The site on this bacterial RelE/StbE family toxin, an mRNA interferase from a type II toxin-antitoxin system, posed a mixed chemical problem. Its helices presented aliphatic and aromatic side chains among charges of both signs, and an adjoining strand and loop offered backbone groups for hydrogen bonding. A binder had to cover the greasy surface without stranding the polar groups around it.

The target sequence was: MTRVDLSPIKKELYKLPSFIILKLYRWIDGVEKDGIEEMRKIPGFHDEPLKGKRSGTRSIRLNRSYRAIYSEHSENDLEIICIEEVNKHEY

The starting binder, a nanobody of 116 residues, was: QVQLVESGGGLVQPGGRLRLSCAASGFTSSIKMVQWYRQSPGTERELVAAIELRYGWIDYGDSVKGRFTISRDNAKTTVYLEMNSLKPEDTATYYCSAITRSGVYWGRGTQVTVSS

A model of the two together, with the target as the first chain:
Amino acid sequence: MTRVDLSPIKKELYKLPSFIILKLYRWIDGVEKDGIEEMRKIPGFHDEPLKGKRSGTRSIRLNRSYRAIYSEHSENDLEIICIEEVNKHEY
Amino acid sequence: QVQLVESGGGLVQPGGRLRLSCAASGFTSSIKMVQWYRQSPGTERELVAAIELRYGWIDYGDSVKGRFTISRDNAKTTVYLEMNSLKPEDTATYYCSAITRSGVYWGRGTQVTVSS
């Protein structure tokens, strides 16, 4: 069973444009329904691992301007996908 | 796929109170977040309050914190905005919106006028 945890972005969630919030929830729903491995097969999200100081996390593109950074954790039989950040594109 | 109907607006004196309702119909199970906005003539829409339905997280615009309360009735898929200590500057058309899997939907608005 896979659950997505949005707690790290609680404070920023309402500052996001509505269409970004919509896109994020579409991804969240897909992850919880089909699992993270199936969601990584969707080319439009450009899911890729991050390196360096963010090693162990991955990013997806919500649109050309916004990305979400997430990490994966296991707790017993529960997979937890934690959304660490949502950022407007680095220049 | 989702229709939103606001109600509860009206004319009220300064210091008064009103309760707005945003009644949702259609594919209401798809709703992720409900927001209240307001707009006065000549201004941009201002976020007033929001409720995120997955966790029940709530946030308010700075100008209404402590005076307004957002809440919901899951059985009726209705979101409320309780407005207390109303001021003339709260005069605006109030709109609810719903962010869903399928899109962002808006109600037609309800007028709130705070005047002596």
């Amino acid at each position: 069973m896979t659950r997505v945890d949005l707690s790290p972005i609680k404070k920023e969630l309402y500052k996001l444009p509505s269409f970004i919030i919509l896109k994020l929830y579409r991804w969240i729903d897909g992850v919880e329904k089909d699992g993270i491995e199936e969601m990584r097969k969707i080319p439009g999200f450009h899911d890729e691992p991050l390196k360096g100081k963010r090693s162990g996390t991955r990013s997806i593109r919500l649109n050309r301007s916004y990305r979400a950074i997430y990490s994966e954790h296991s707790e017993n039989d529960l997979e937890i996908i934690c959304i660490e950040e949502v950022n407007k594109h680095e220049y | 796929q989702v229709q939103l109907v606001e109600s509860g607006g009206g004319l009220v004196q300064p210091g008064g109170r009103l309760r707005l309702s945003c009644a949702a119909s259609g594919f209401t199970s798809s709703i992720k977040m409900v927001q209240w906005y307001r707009q006065s003539p000549g201004t941009e829409r201002e976020l007033v309050a929001a409720i995120e339905l997955r966790y029940g997280w709530i946030d308010y615009g700075d100008s209404v914190k402590g005076r307004f309360t957002i809440s919901r009735d899951n059985a009726k898929t209705t979101v409320y905005l309780e407005m207390n200590s109303l001021k003339p500057e709260d005069t605006a058309t109030y709109y609810c919106s719903a962010i869903t899997r399928s899109g962002v939907y808006w109600g037609r608005g309800t007028q709130v006028t705070v005047s002596s």

Every structure and binding outcome described here was computed, and none was measured. Residues are numbered sequentially along each chain, without an antibody numbering scheme.

The first mutant changed R to M at position 101, in CDR3, and the predicted binding call was no change. Arginine had formed a salt bridge with target D29. Methionine gave that up, but lay against D29 and R26 and kept the backbone hydrogen bond to R26, so the charge pair seemed dispensable. The starting design stayed in place.

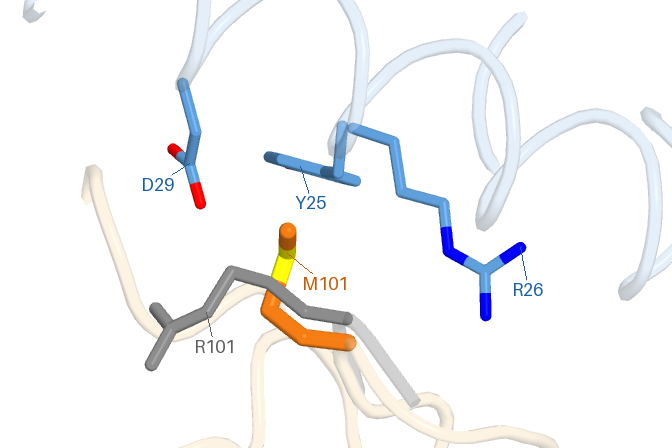
R to M at position 101 near target Y25, R26 and D29, with the old side chain gray, the new one orange and target residues blue. The close-ups each come from a single predicted structure, whose polar contacts are dashed; the text goes by what most predictions agree on, which may be fewer bonds.

With M to L at position 33, in CDR1, predicted affinity was compromised. Methionine had reached target L13, Y14 and I21, whereas leucine lost L13. The shorter, branched side chain probably could not span this hydrophobic patch.

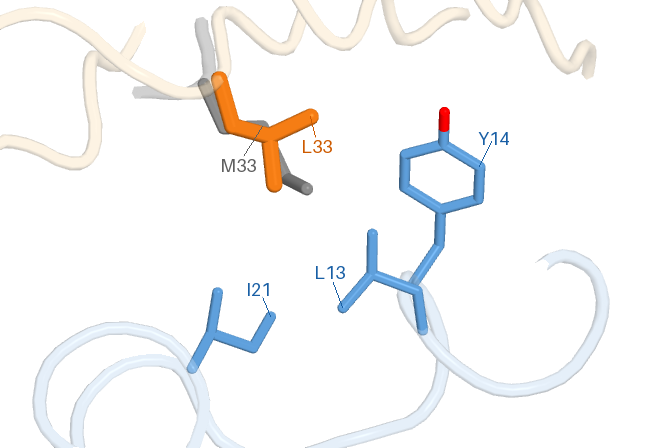
M to L at position 33, with target L13, Y14 and I21.

Y to L at position 55, in CDR2, appeared detrimental to modelled binding. Leucine still met target L6 but could not replace tyrosine's hydrogen bonds to the backbone of V4 and L6. Binder R54 also lost contact with L6, and binder W57 with L13, suggesting that the tyrosine helped seat the whole loop.

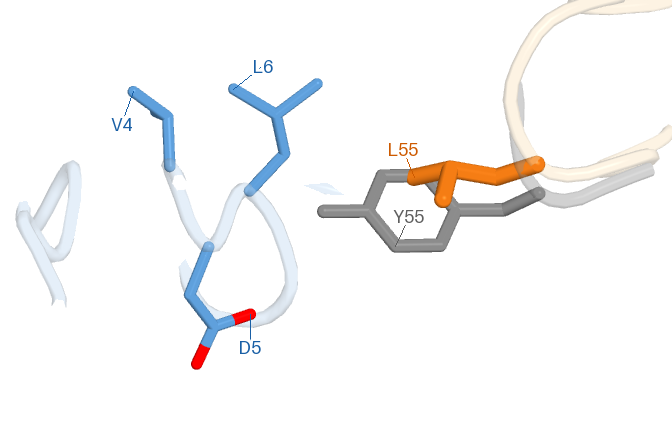
Y to L at position 55, with target V4, D5 and L6.

The mutant with I to Y at position 99, in CDR3, behaved in the prediction as a much poorer binder. Isoleucine had nestled among target S18, I21 and L22, and tyrosine lost L22. Binder M33 shifted from I21 to Y25, and CDR2 loosened around L6, as though the ring were too large for the space.

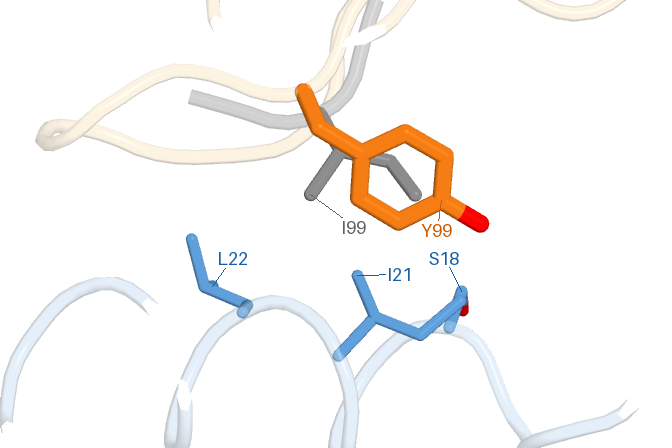
I to Y at position 99, with target S18, I21 and L22.

R to G at position 101 was predicted to come out ahead of the starting design. Glycine kept only the backbone hydrogen bond to target R26, while binder V104 gained contact with L22. Since methionine had made no difference, shedding a long side chain seemed to matter more than shedding the charge, perhaps by letting CDR3 settle closer. This became the best design so far.

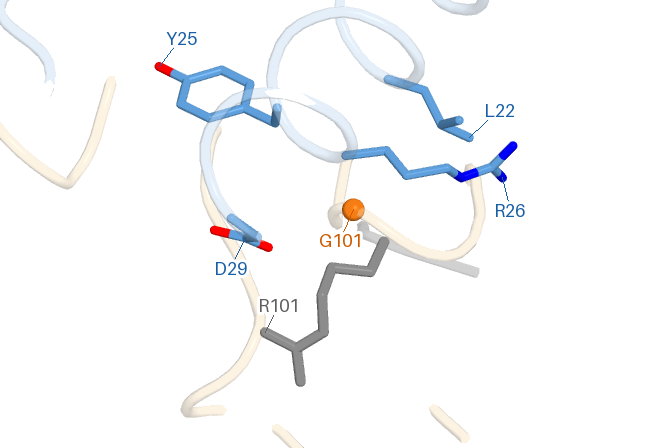
R to G at position 101, with target L22, Y25, R26 and D29.

Should the binder carry T to Y at position 100, in CDR3, its affinity was expected to fall sharply. Threonine had only grazed target L22, and tyrosine found no stable partner. Binder I99 lost S18 and binder R54 lost L6, so the added bulk may have disturbed the way the nanobody sat.

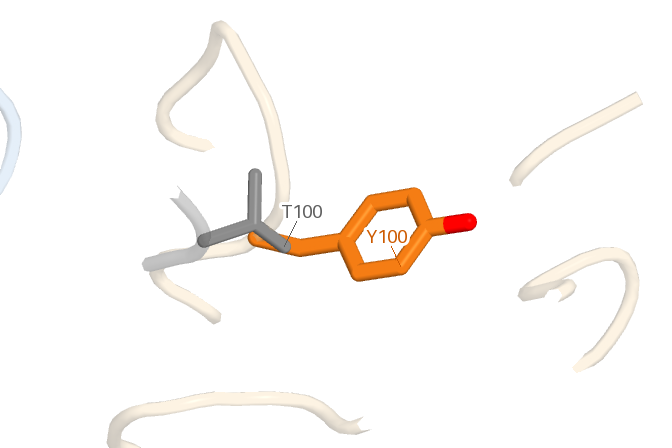
T to Y at position 100, with no target residue near enough to draw.

Y to L at position 55, now on the G101 background, was called a large loss in predicted binding. Leucine again touched target L6, but the hydrogen bond to that residue's backbone disappeared, as did the contact between binder R54 and L6. The change in CDR3 had not made this tyrosine expendable.

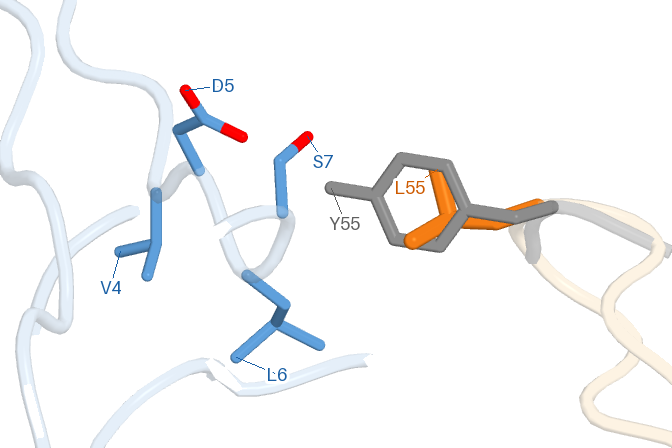
Y to L at position 55, with target V4, D5, L6 and S7.

For Q to N at position 35, in CDR1, predicted affinity was essentially unaltered. The shorter amide no longer reached target S18, to which glutamine had hydrogen bonded, and binder E52 lost a contact with Y14. Neither interaction seemed to contribute much, and glutamine was kept.

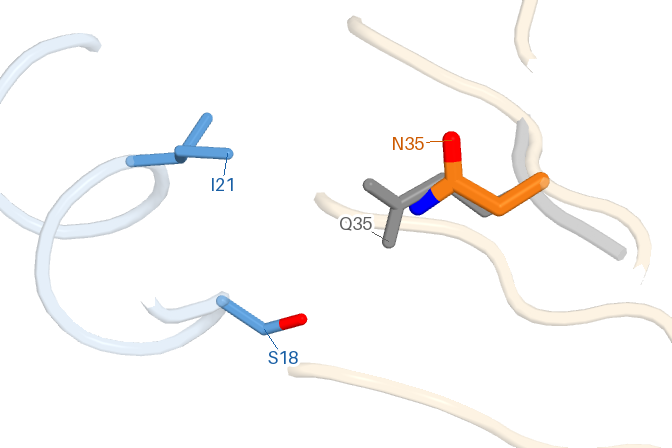
Q to N at position 35, with target S18 and I21.

W to L at position 57, in CDR2, appeared severely detrimental to predicted binding. Tryptophan had covered target L6, S7, K10 and L13, with a backbone hydrogen bond to Y14. The mutant could not be placed reliably on the target, so its contacts could not be read. Presumably leucine was too small to stand in for the broad indole ring.

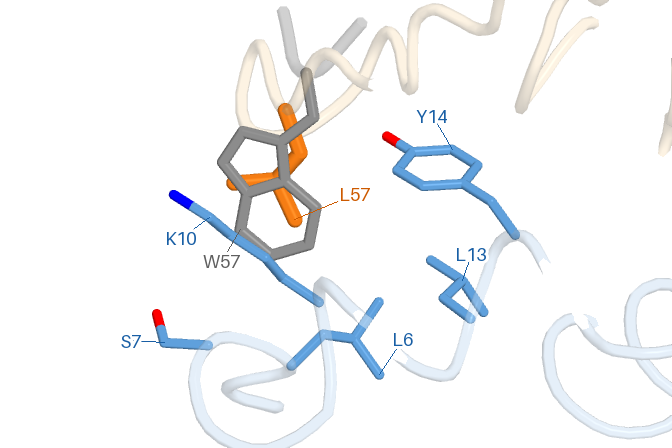
W to L at position 57, with target L6, S7, K10, L13 and Y14.

The mutant with G to E at position 103, in CDR3, was modelled as an improved binder. Both residues merely brushed target L22, so the contacts did not explain the gain. An effect on loop conformation or a longer-range attraction to basic target residues was possible. E103 was carried forward alongside G101.

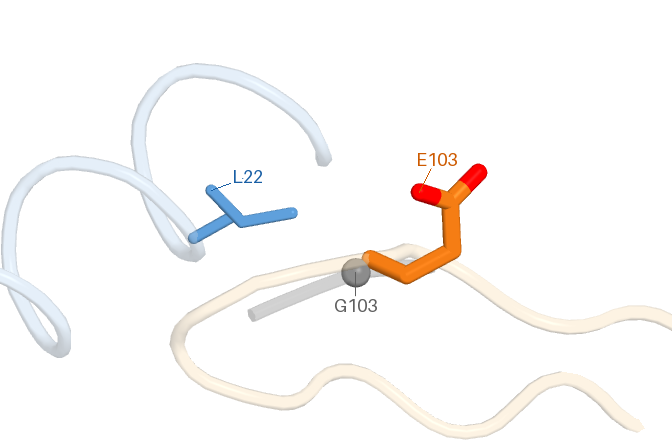
G to E at position 103, with target L22.

Y to F at position 55 was expected to fall behind the best design so far. Removing just the hydroxyl abolished the hydrogen bonds to the backbone of target V4 and L6, and left the ring hardly in contact with L6. Together with the leucine mutants, this suggested that the hydroxyl anchored the side chain and that hydrophobicity alone was insufficient.

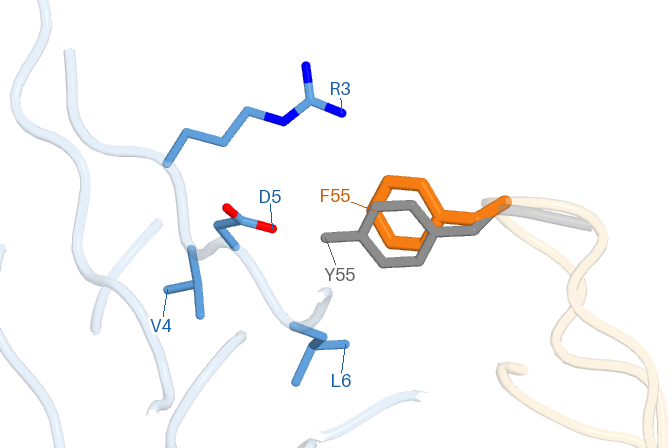
Y to F at position 55, with target R3, V4, D5 and L6.

With both G to S at position 101 and V to I at position 104, in CDR3, affinity was predicted to rise. Serine kept the backbone bond to target R26, rested against Y25 and R26, and hydrogen bonded to D29, a plausible fit for a small polar residue. Isoleucine covered S18 and L22 as valine had, and binder Y37, in the framework, gained a hydrogen bond to S18. Neither change could be credited alone, and both joined E103 in the best design so far.

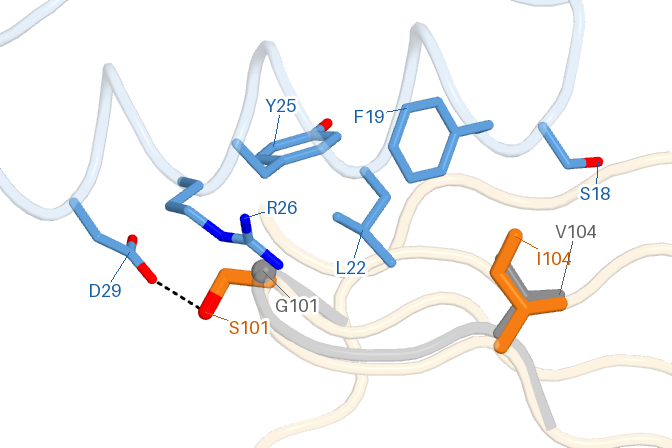
G to S at position 101 and V to I at position 104, with target S18, F19, L22, Y25, R26 and D29.

The computed call for S to Q at position 102, in CDR3, was no real change. Serine had skimmed target L22 and R26, while the glutamine mutant made a backbone hydrogen bond to R26. That bond brought no evident benefit, and serine stayed.

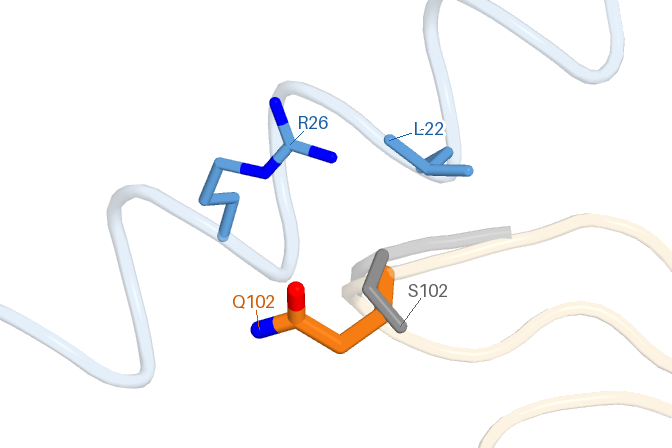
S to Q at position 102, with target L22 and R26.

I to K at position 51, in CDR2, left predicted affinity about where it was. Isoleucine had made only glancing contact with target Y14, and lysine made none that persisted. The position seemed to contribute little directly, and the change was not kept.

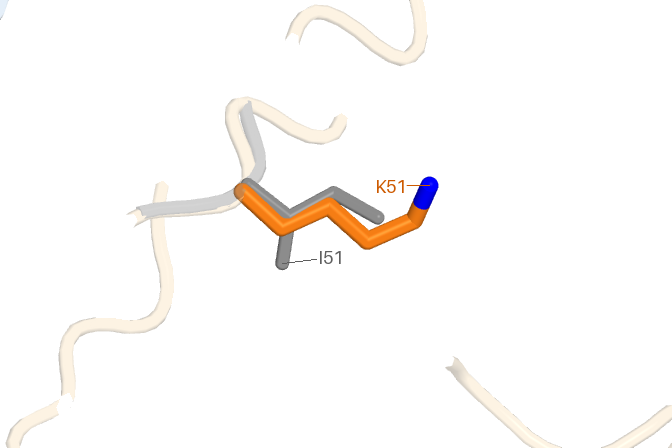
I to K at position 51, with no target residue near enough to draw.

K to E at position 32, in CDR1, appeared harmful to modelled binding. Glutamate still lay against target Y25, but the salt bridge to D29 was gone, probably replaced by repulsion between acids. Binder S101 moved from Y25 and R26 toward D29, and binder R54 lost its bond to the V4 backbone. A new backbone bond from binder S102 to R26 did not compensate.

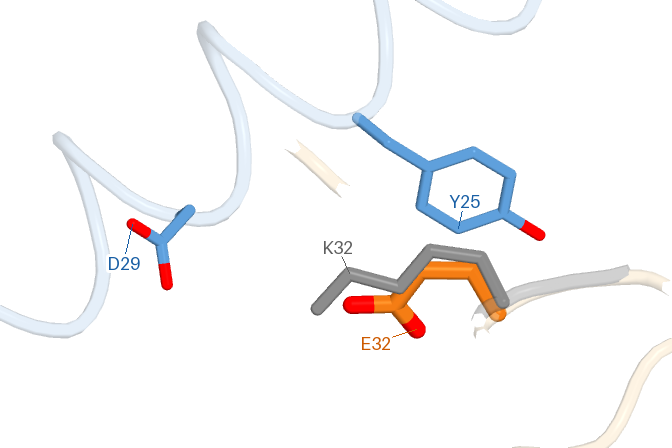
K to E at position 32, with target Y25 and D29.

The mutant with T to M at position 100 behaved as a weaker binder in the prediction. Methionine stayed at the fringe of target L22, like threonine, and binder S102 gained a backbone bond to R26, so the contacts gave no reason for the loss. As tyrosine had also fared badly, the compact, branched threonine may have supported the shape of CDR3.

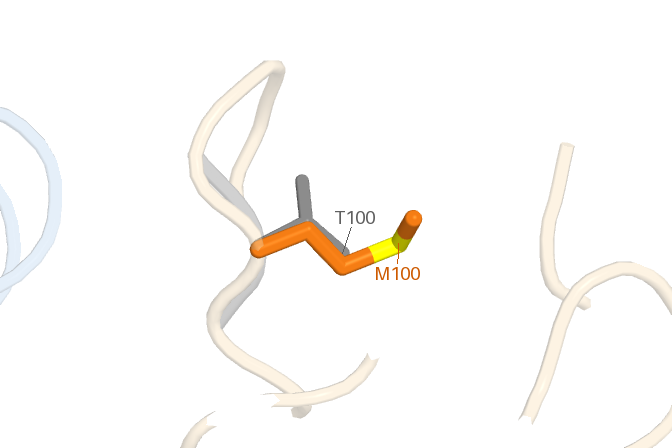
T to M at position 100, with no target residue near enough to draw.

Combining S to G at position 101 with E to S at position 103 was predicted to leave the binder behind the best design so far. Glycine retained the backbone bond to target R26 but lost the packing against Y25 and R26 and the hydrogen bond to D29. Position 103 remained marginal to L22, and binder S102 gained a backbone bond to R26. The loss fitted a useful role for S101, E103 or both, without separating them.

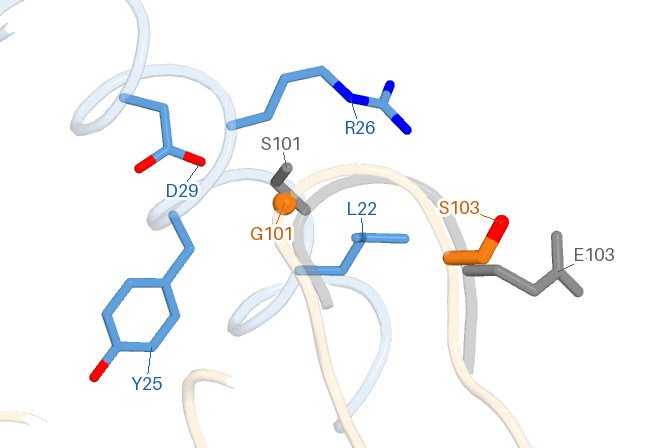
S to G at position 101 and E to S at position 103, with target L22, Y25, R26 and D29.

Should the binder carry E to L at position 52 and Y to L at position 55, both in CDR2, its affinity was expected to drop steeply. L52 still met target Y25 but could not hydrogen bond to it, and L55 lost its hold on V4 and L6. Binder R54 let go of the V4 backbone, and binder W57 of L13. Leucine at 55 had been damaging by itself, so the cost of changing E52 remained uncertain.

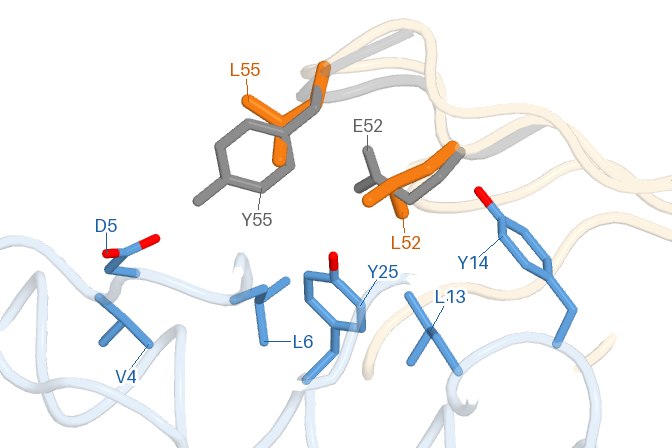
E to L at position 52 and Y to L at position 55, with target V4, D5, L6, L13, Y14 and Y25.

I to Y at position 99, this time with the remodelled CDR3, drew a predicted call of a large loss. Tyrosine hydrogen bonded to target S18 but again lost L22, while binder Q35 and Y37 both lost their own bonds to S18. Binder M33 once more slid from I21 to Y25. New contacts from binder E52 to Y14 and S101 to D29 did not offset what looked like crowding.

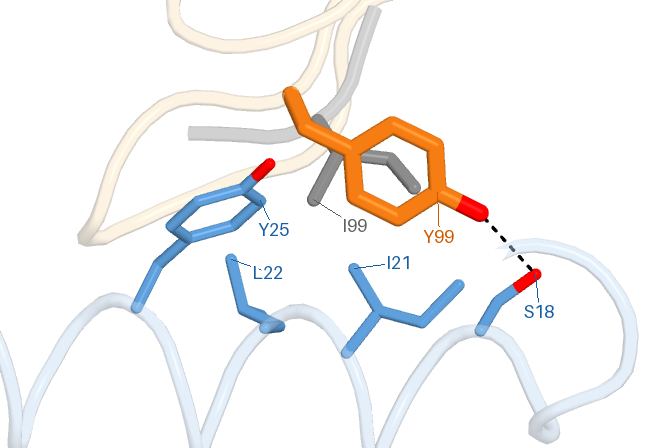
I to Y at position 99, with target S18, I21, L22 and Y25.

The best design overall differed from the start by R to S at position 101, G to E at position 103 and V to I at position 104. It was predicted to bind far better, with a confidently modelled interface.

Its sequence was: QVQLVESGGGLVQPGGRLRLSCAASGFTSSIKMVQWYRQSPGTERELVAAIELRYGWIDYGDSVKGRFTISRDNAKTTVYLEMNSLKPEDTATYYCSAITSSEIYWGRGTQVTVSS

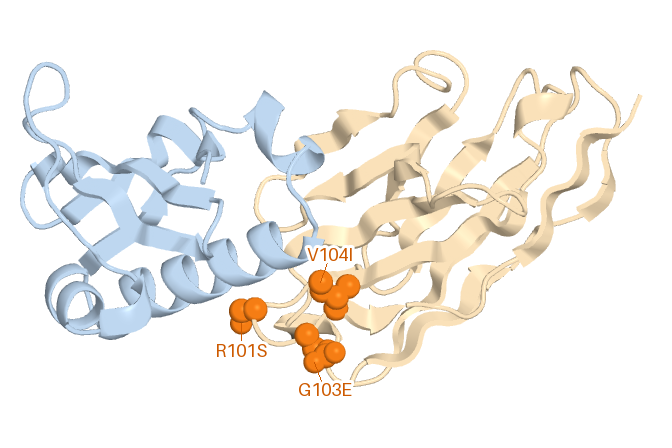
The final complex, with the target pale blue, the binder pale orange and the side chains that differ from the start as orange spheres.

The predictions favored a binder that held both the target's strand edge and its helical face. In CDR2, that meant a broad tryptophan at 57 across target L6, S7, K10 and L13, and a tyrosine at 55 with its hydroxyl available to the backbone near V4. The hydrophobic patch from target L13 to L22 suited a long, flexible methionine at binder position 33 and a compact isoleucine at 99. Target D29 was best met by lysine at 32 and a small residue at 101, with serine there doing best in the company of E103 and I104. Binder positions 35, 51 and 102 tolerated the changes tried. The changes to avoid were leucine at 33, 55 or 57, phenylalanine at 55, bulkier side chains at 99 or 100, and an acid at 32 facing target D29.